# Interface changes in a minibinder designed against MJ1389

The target was the uncharacterized protein MJ1389 from Methanocaldococcus jannaschii.

Target sequence: MKATENRKVNEINEILLPLSKNLKNVEGFVIVSKDSLVKVGNIDGEDLEIISRHMAVVMGSSEMLYKRFNDEVEYIEIKGKKHKIILYNLDDFIFAVVGNIKADEIKDKVMELKFKVNNIDGLTAENIIEEIAL

Starting binder sequence: GLSIEETIAITLAVLEGADEVLKEIPGSDDLDELKIYTYYSKAAILLAEDLLKLADKMPPEDREKVEKAKESLKKRTKKFKKQYEELKKAN

Predicted complex (target, then binder):
């Protein structure tokens, strides 16, 4: 079980490491489930869990808005005075990138990541059904 | 950074906003919509849990708002989850 999870995380990291190494404008990234659990990332901070909650809320609210237009959210771009964050919709997950990049610049890698994260056991939609015990 | 009081105020506003939106949604016959509602509701419940860890630093009336929103969201989540399971089984 741990070995299988480590292999799956390593597959995701193999996609993510070139993004951080080959794109000088990428400051960091994280993958969060849409119910706000941090899965993978290289962003540090004691506030990461709270930030993840807010990202999940922003994505969920945006998706509800777009359902009124019979449309789907591909990504959300948030441009601050000092930082830029892009939240990519990966079905059951959010891929957040902090960096001054264009959202379409990494489109192929985002599509590859979307496929991988949605096909890893333990990260699937079935976990959202089972994890409502609070 | 933000003070603990500012963090509580902002997080409570977000929590109550999510509760207000979700409590007016009766459901859906679309699996994607039900997943969206369920995810959003679960994230909001976790915000409420985060706030309750700070319960001794907030006024009693704010603590009651968090508890009320949390219970409301749990009821909505169970309803959305039930609809999701029924619809998934039919498909």
């Amino acid at each position: 079980m741990k070995a299988t999870e480590n292999r799956k995380v390593n597959e995701i990291n193999e996609i993510l490491l070139p993004l951080s190494k080959n794109l000088k404008n990428v400051e960091g990234f994280v993958i969060v489930s849409k119910d706000s659990l941090v899965k993978v990332g290289n962003i540090d901070g004691e506030d990461l869990e709270i930030i993840s909650r807010h990202m999940a809320v922003v994505m969920g609210s945006s998706e509800m808005l777009y359902k009124r237009f019979n449309d789907e959210v591909e990504y959300i771009e948030i441009k601050g005075k000092k930082h830029k964050i892009i939240l990519y919709n990966l079905d059951d997950f959010i891929f957040a990138v902090v960096g001054n990049i264009k959202a379409d610049e990494i489109k192929d890698k985002v599509m590859e990541l979307k496929f991988k994260v949605n096909n890893i056991d333990g990260l699937t939609a079935e976990n959202i059904i089972e994890e409502i015990a609070l | 950074g933000l003070s603990i009081e500012e963090t509580i105020a902002i997080t409570l506003a977000v929590l109550e906003g999510a509760d207000e939106v979700l409590k007016e949604i009766p459901g859906s016959d679309d699996l994607d919509e039900l997943k969206i509602y369920t995810y959003y509701s679960k994230a909001a419940i976790l915000l409420a849990e985060d706030l309750l860890k700070l319960a001794d630093k907030m006024p009693p009336e704010d603590r009651e708002k968090v508890e009320k929103a949390k219970e409301s969201l749990k009821k909505r989540t169970k309803k959305f989850k039930k609809q999701y399971e029924e619809l998934k089984k039919a498909n």

All structures and binding effects described here were computed and would need to be confirmed by experiment.

## The central helix and its neighbours

Variant 1, Y40M, was flagged in the predictions as possibly neutral for affinity. Tyr40, on the binder's second helix, lay against target Val57, Gly60 and Met64, and methionine covered the same patch plus Ser61. This largely nonpolar surface apparently accepted either side chain. The starting design remained the running best.

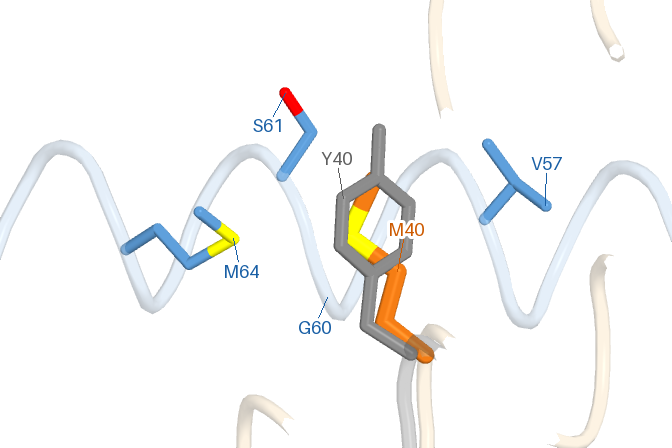
Y40M, with the old side chain in gray, the new one in orange, and target Val57, Gly60, Ser61 and Met64 in blue. Dashes in these pictures mark polar contacts in a single prediction; the text follows the consensus of the predictions, so the two can differ.

In variant 2, D32R and Y39V pushed predicted binding downward. Binder Asp32 had only grazed target Lys67, whereas Tyr39 had rested against target Lys34, Asp35 and Ile128 and hydrogen-bonded to Asp92. The variant could not be placed reliably on the target. Losing the tyrosine's reach and hydroxyl was a plausible cause, but neither change was tested alone, and both were dropped.

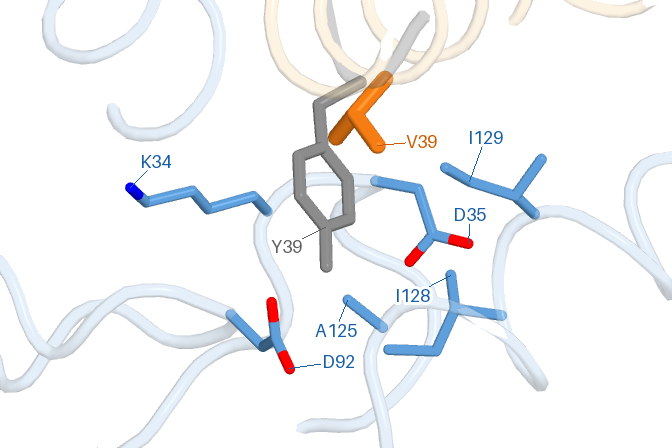
Y39V with target Lys34, Asp35, Asp92 and Ile128.

Variant 3, T11F with Y40F, had no appreciable effect on computed binding and was not kept. On the binder's first helix, Thr11 had scarcely reached target His54, while Phe11 met both His54 and Ile50. Phe40 kept the tyrosine's partners and added target Ser61. Losses elsewhere, including the salt bridge from binder Lys42 to target Asp35, may have offset these gains.

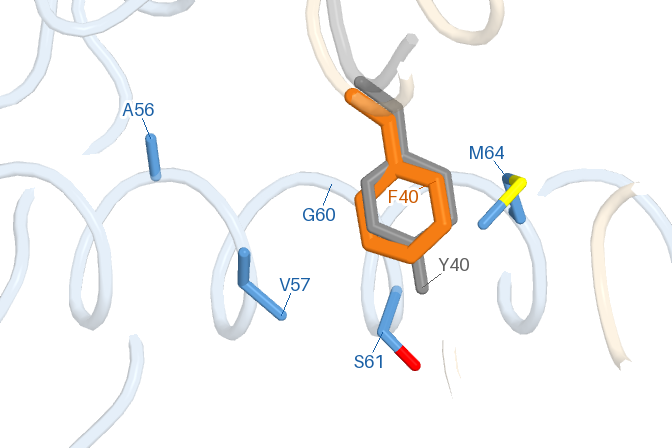
Y40F with target Ala56, Val57, Gly60, Ser61 and Met64.

Modeling suggested that, upon K35L in variant 4's place on the second helix, the binder would need separate assessment; variant 4 itself combined L22I and L47W and was predicted to lose affinity. Binder Leu22 had made no consistent target contact, and Leu47 had leaned on target Arg53. No trustworthy complex emerged, so crowding by the bulky tryptophan remained a conjecture. The pair was discarded.

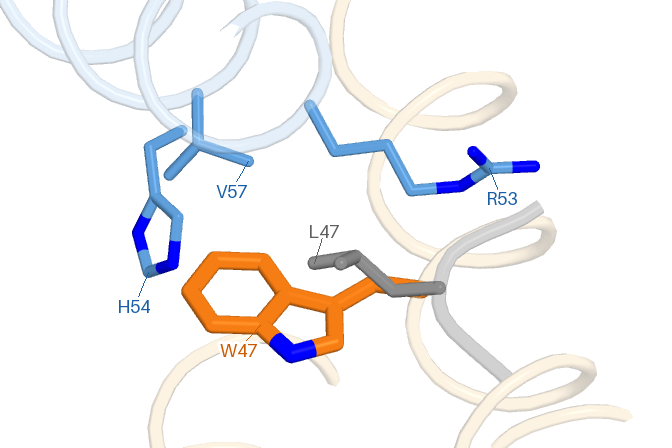
L47W with target Arg53, His54 and Val57.

Variant 5, K35L, was flagged as leaving predicted affinity about the same. Binder Lys35 had formed a salt bridge with target Asp92 and touched Ile128, whereas leucine met target Ala125 and Ile129. Nonpolar contact seemed to compensate for the lost charge pair without surpassing it, and the starting design stayed in place.

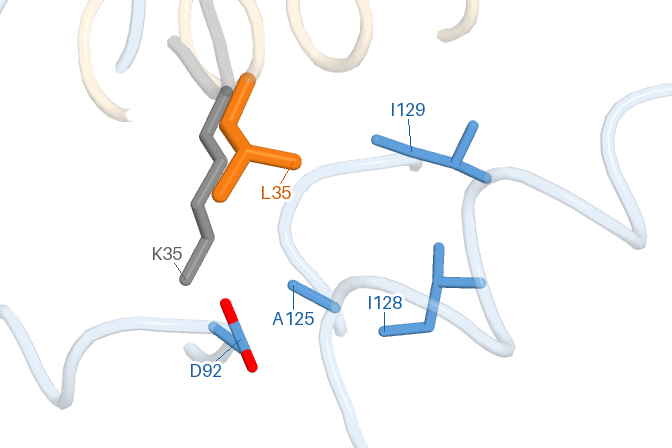
K35L with target Asp92, Ala125, Ile128 and Ile129.

In variant 6, T11N and Y40F moved predicted binding upward. Binder Asn11 hydrogen-bonded to target His54, which threonine had only brushed, and Phe40 again added target Ser61 to the tyrosine's contacts. This design differed from variant 3 only at position 11, suggesting that a polar partner suited His54 better than an aromatic ring did. The share owed to Y40F was unresolved. Both changes were carried forward in the new running best.

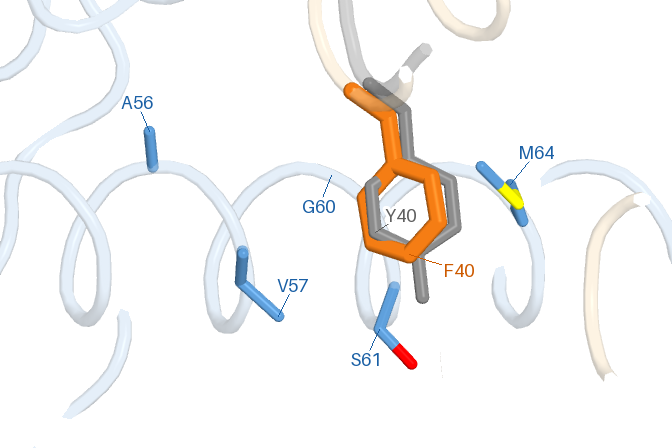
Y40F beside target Val57, Gly60, Ser61 and Met64.

## Around the target's Asp35 loop, Arg53 and C-terminal tail

Variant 7, A43Y with K74S, weakened modelled binding and was set aside. Binder Ala43 had sat against target Asp35. Tyrosine instead hydrogen-bonded to the backbone of target Ser33 and Ser36 and pressed on Lys34, Arg53 and Ala56. Binder position 74 exchanged a faint contact with target Leu134 for a hydrogen bond to the Ala133 backbone. However, the binder shifted and its Lys35 lost the salt bridge to target Asp92, perhaps because the ring needed more room than was available.

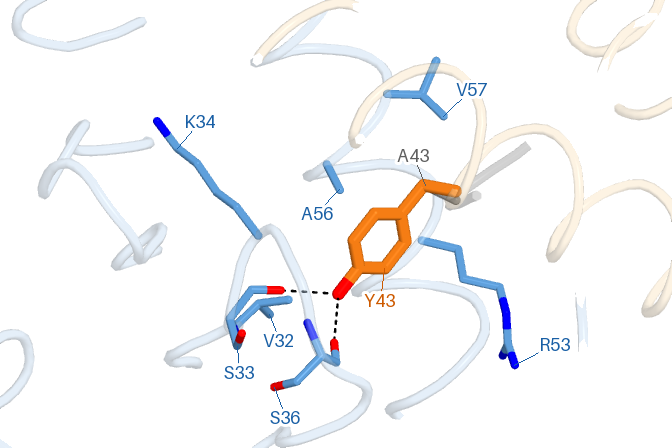
A43Y with target Ser33, Lys34, Ser36, Arg53 and Ala56.

Modeling of variant 8 suggested that, upon K42F, the binder gained affinity. Binder Lys42 had touched target Asp35 and Ile132, but formed no salt bridge in the running best. Phenylalanine kept both neighbours and also reached target Leu37 and Leu134, probably burying hydrophobic surface at little electrostatic cost. This variant became the running best.

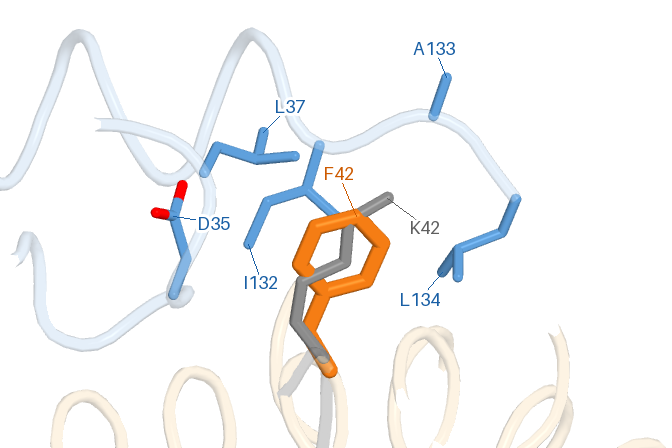
K42F with target Asp35, Leu37, Ile132 and Leu134.

Variant 9, L47V, was flagged for a possible loss of predicted affinity and was not retained. Valine still touched target Arg53, as leucine had, but binder Lys53 now lay near that arginine, and binder Asp50 lost contact with target Ile50. Repulsion between the positive charges may have contributed, as may valine's lower helix propensity.

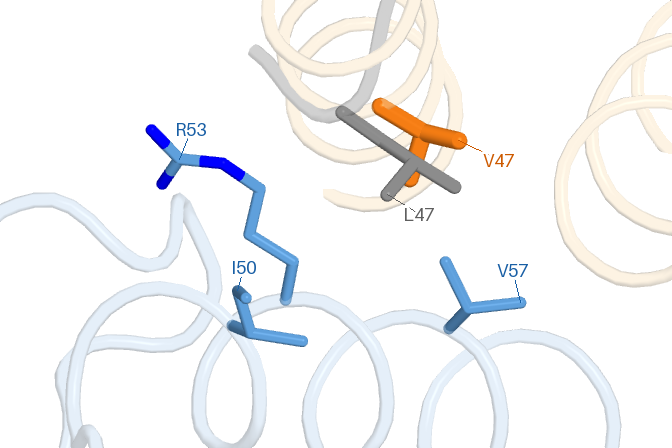
L47V with target Ile50, Arg53 and Val57.

In variant 10, K74F left computed binding essentially where it was. On the binder's third helix, phenylalanine settled against target Leu134, which lysine had hardly reached. Meanwhile binder Lys78 lost that same leucine, and Lys81 lost its hydrogen bonds to the target backbone at Glu130 and Ile132. The exchange appeared to be even, and Lys74 was kept.

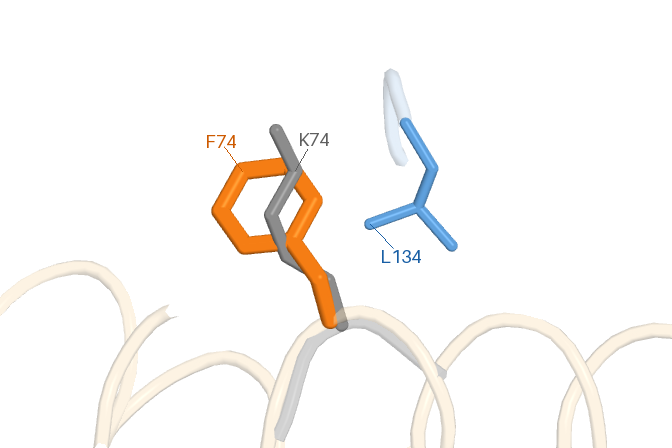
K74F with target Leu134.

Variant 11, L46E with K81L, greatly weakened predicted binding and was rejected. Binder Glu46 kept the leucine's contacts with target Leu37 and Arg53 and gained a salt bridge to the latter. Binder Leu81 touched only target Ala133, whereas lysine had lain along Ile129 and Glu130 and hydrogen-bonded to the tail's backbone. Either the loss of those bonds or a charge beside Leu37 could have outweighed the new salt bridge.

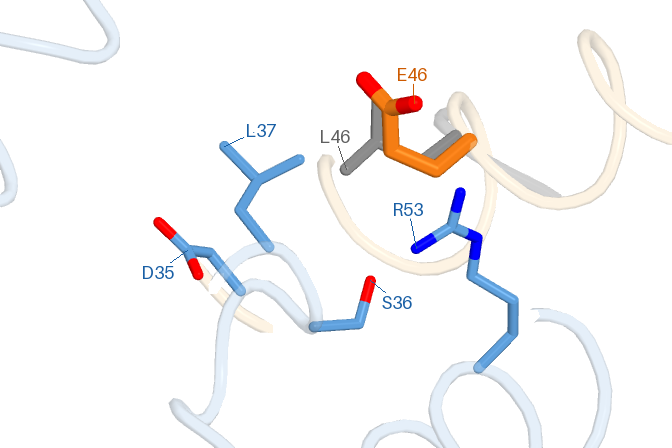
L46E with target Asp35, Ser36, Leu37 and Arg53.

## Along the target helix from Ala56 to Lys67

For variant 12, modeling indicated that F40G and K88R cost the binder much of its affinity. Binder Arg88 formed a salt bridge with target Glu126, which lysine had merely touched. Glycine, however, kept none of the contacts between binder Phe40 and target Val57, Gly60, Ser61 and Met64. Uncovering that patch, with a residue that also destabilizes helices, was the likelier cause. Neither change was kept.

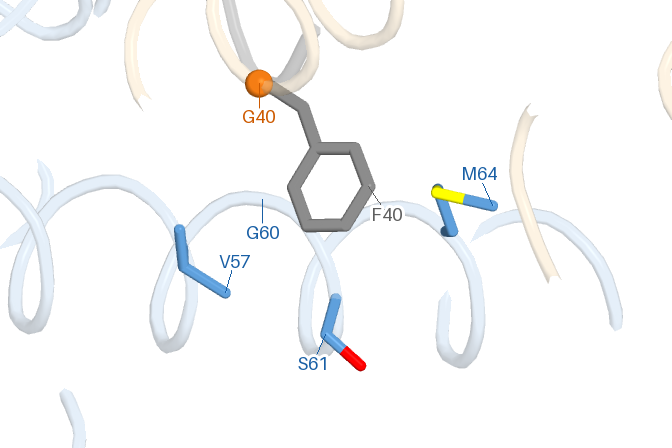
F40G with target Val57, Gly60, Ser61 and Met64.

Variant 13, F40R, was flagged for a large predicted loss of affinity. Like the phenylalanine, arginine reached target Val57, Gly60 and Met64, and it hydrogen-bonded to Ser61. Filling the site was evidently insufficient, probably because burying an unpaired charge there was costly. The running best was unchanged.

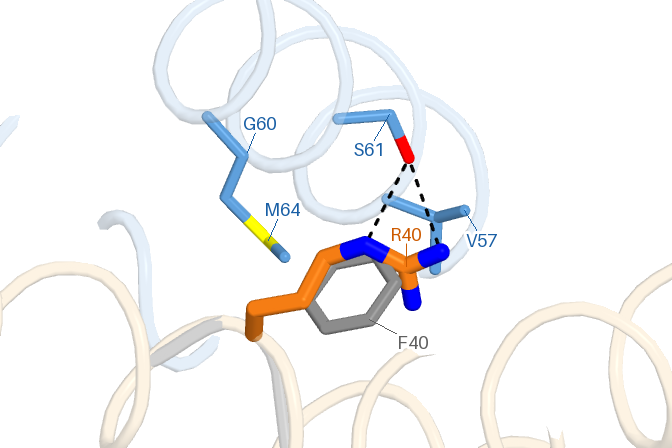
F40R with target Val57, Gly60, Ser61 and Met64.

In variant 14, A43E drove computed binding sharply downward. Binder Ala43 had only skimmed target Lys34, Asp35, Ser36, Arg53 and Ala56. Glutamate hydrogen-bonded to Ser36, paired with Arg53 and touched Ala56, but binder Asn11 lost its bond to target His54, and binder Phe42 and Leu46 both lost target Leu37. A larger, charged group in this confined space seemed to disturb the surrounding fit, and it was not adopted.

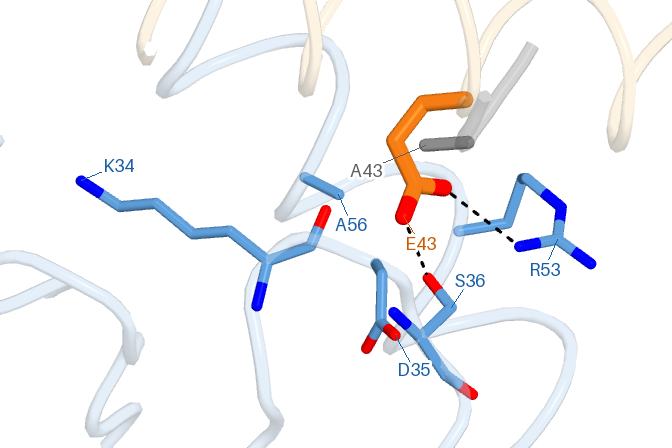
A43E with target Asp35, Ser36, Arg53 and Ala56.

Variant 15, A43H, strongly weakened modelled binding. Histidine made fuller contact than alanine with target Lys34, Ser36 and Ala56, while binder Tyr39 gave up its hydrogen bond to target Asp92 and met Ala56 and Gly60 instead. Together with the tyrosine and glutamate results, this pointed to a size limit at binder position 43, where alanine was retained.

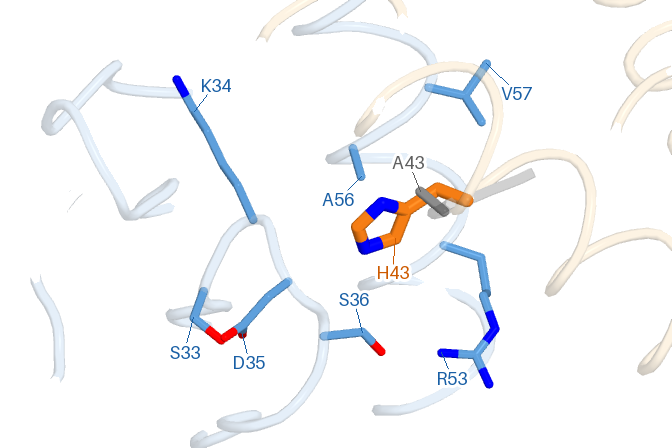
A43H with target Lys34, Ser36, Arg53 and Ala56.

Modeling of variant 16 suggested that, upon D30W and I36W, the binder lost a great deal of affinity. Asp30, in a binder loop, had formed a salt bridge with target Lys67, and binder Ile36 had fitted against target Glu63 and Lys67. The variant's bound arrangement was uncertain, so the lost charge pair and the added bulk were only candidate explanations. Both changes were dropped.

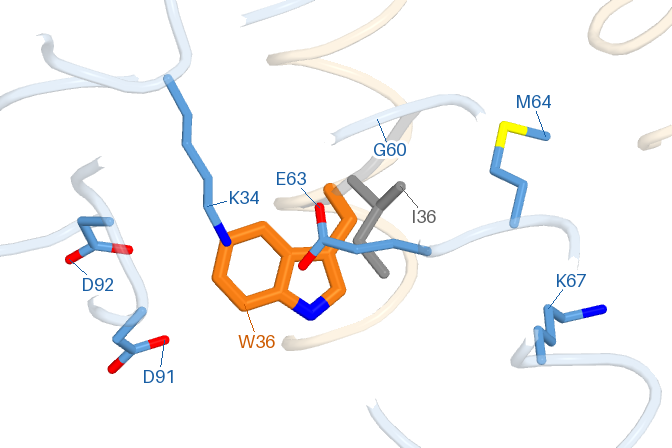
I36W with target Gly60, Glu63, Met64 and Lys67.

Variant 17, F40M, was flagged for a possible gain in predicted affinity and became the running best. Methionine kept the ring's contacts with target Val57, Gly60 and Ser61 but not Met64, so the contacts did not explain the gain. A flexible nonpolar chain may have fitted more comfortably. Because Y40M had been neutral in the starting design, any advantage seemed to depend on the residue replaced or on the accompanying changes.

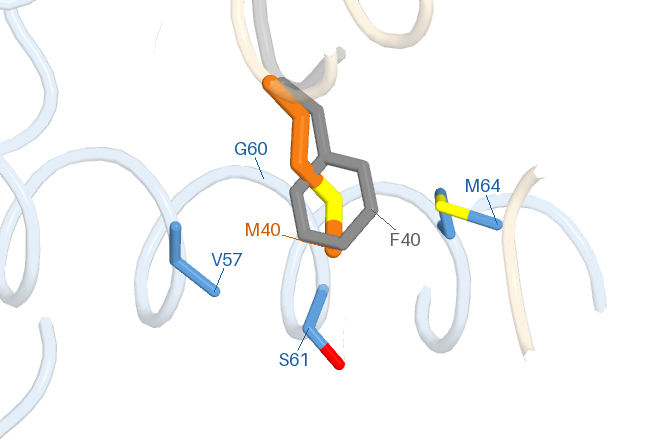
F40M with target Val57, Gly60, Ser61 and Met64.

## The flanks at target Arg53 and Leu134

In variant 18, L46V and L47W pushed predicted binding steeply downward and were discarded. Both binder leucines had lain against target Arg53, and Leu46 had also met target Leu37. As in variant 4, no dependable complex was obtained. This cast suspicion on the shared L47W change, although it was never tested alone.

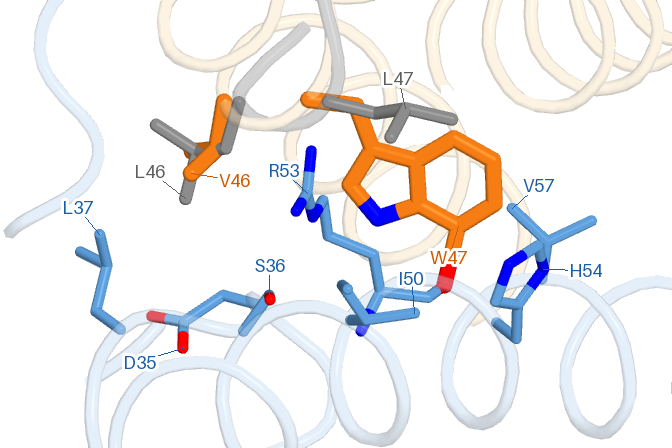
L46V and L47W with target Leu37, Ile50, Arg53 and His54.

Variant 19, T38F with K78Y, weakened computed binding and was not kept. Binder Phe38 added target Ile132 to the threonine's contact with Ile129, and Tyr78 rested on target Leu134 as lysine had. Binder Tyr39, however, lost target Ile128 and Ile129, suggesting that the extra bulk displaced existing packing. The effects of the two changes could not be separated.

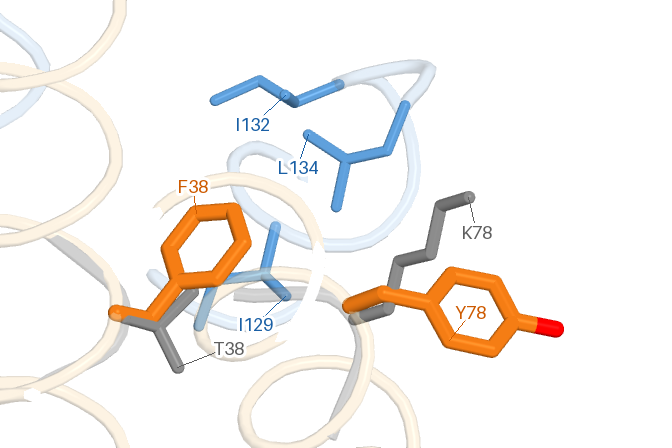
T38F and K78Y with target Ile129, Ile132 and Leu134.

## The interface as a whole

The overall best design was variant 17, which was predicted to bind far better than the starting design and had a confidently modelled interface. Its net changes were T11N, Y40M (by way of phenylalanine) and K42F.

Final binder sequence: GLSIEETIAINLAVLEGADEVLKEIPGSDDLDELKIYTYMSFAAILLAEDLLKLADKMPPEDREKVEKAKESLKKRTKKFKKQYEELKKAN

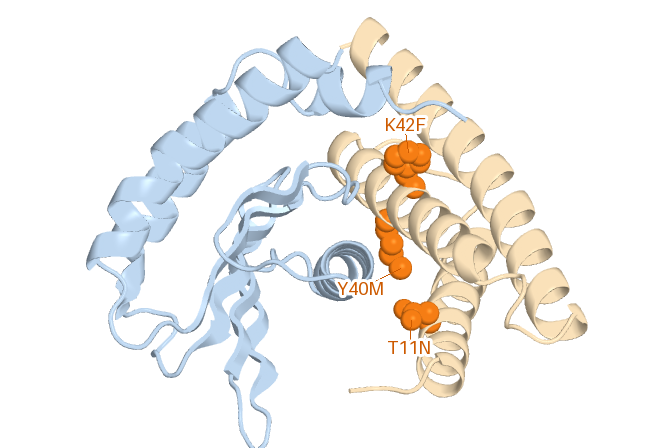
The final complex, with the target in pale blue, the binder in pale orange, and the side chains from T11N, Y40M and K42F as orange spheres.

The predictions favored an interface carried by the binder's second helix. Position 40 called for a sizeable uncharged side chain over target Val57, Gly60 and Ser61, with methionine preferred in the final setting. Position 42 favored phenylalanine among target Leu37, Ile132 and Leu134. The best design kept a small alanine at 43, leucines at 46 and 47 beside target Arg53, and Tyr39 hydrogen-bonded to target Asp92.

Around this core, the favored design had polar partners: binder Asn11 for target His54, binder Asp30 and Asp32 for target Lys67, binder Asp50 for target Arg53, and binder Lys81 for the backbone of the target's tail. Leucine at binder position 35 and phenylalanine at 74 were tolerated without benefit.

The predictions disfavored arginine at binder position 40, larger residues at 43 and valine at 47. With less certainty, because the changes came in pairs, they also argued against glycine at 40, shortening Tyr39, replacing Leu46 or Lys81, and bulky aromatics at 30, 36, 38, 47 or 78. New salt bridges and hydrogen bonds were not rewarded when they came with the loss of existing packing.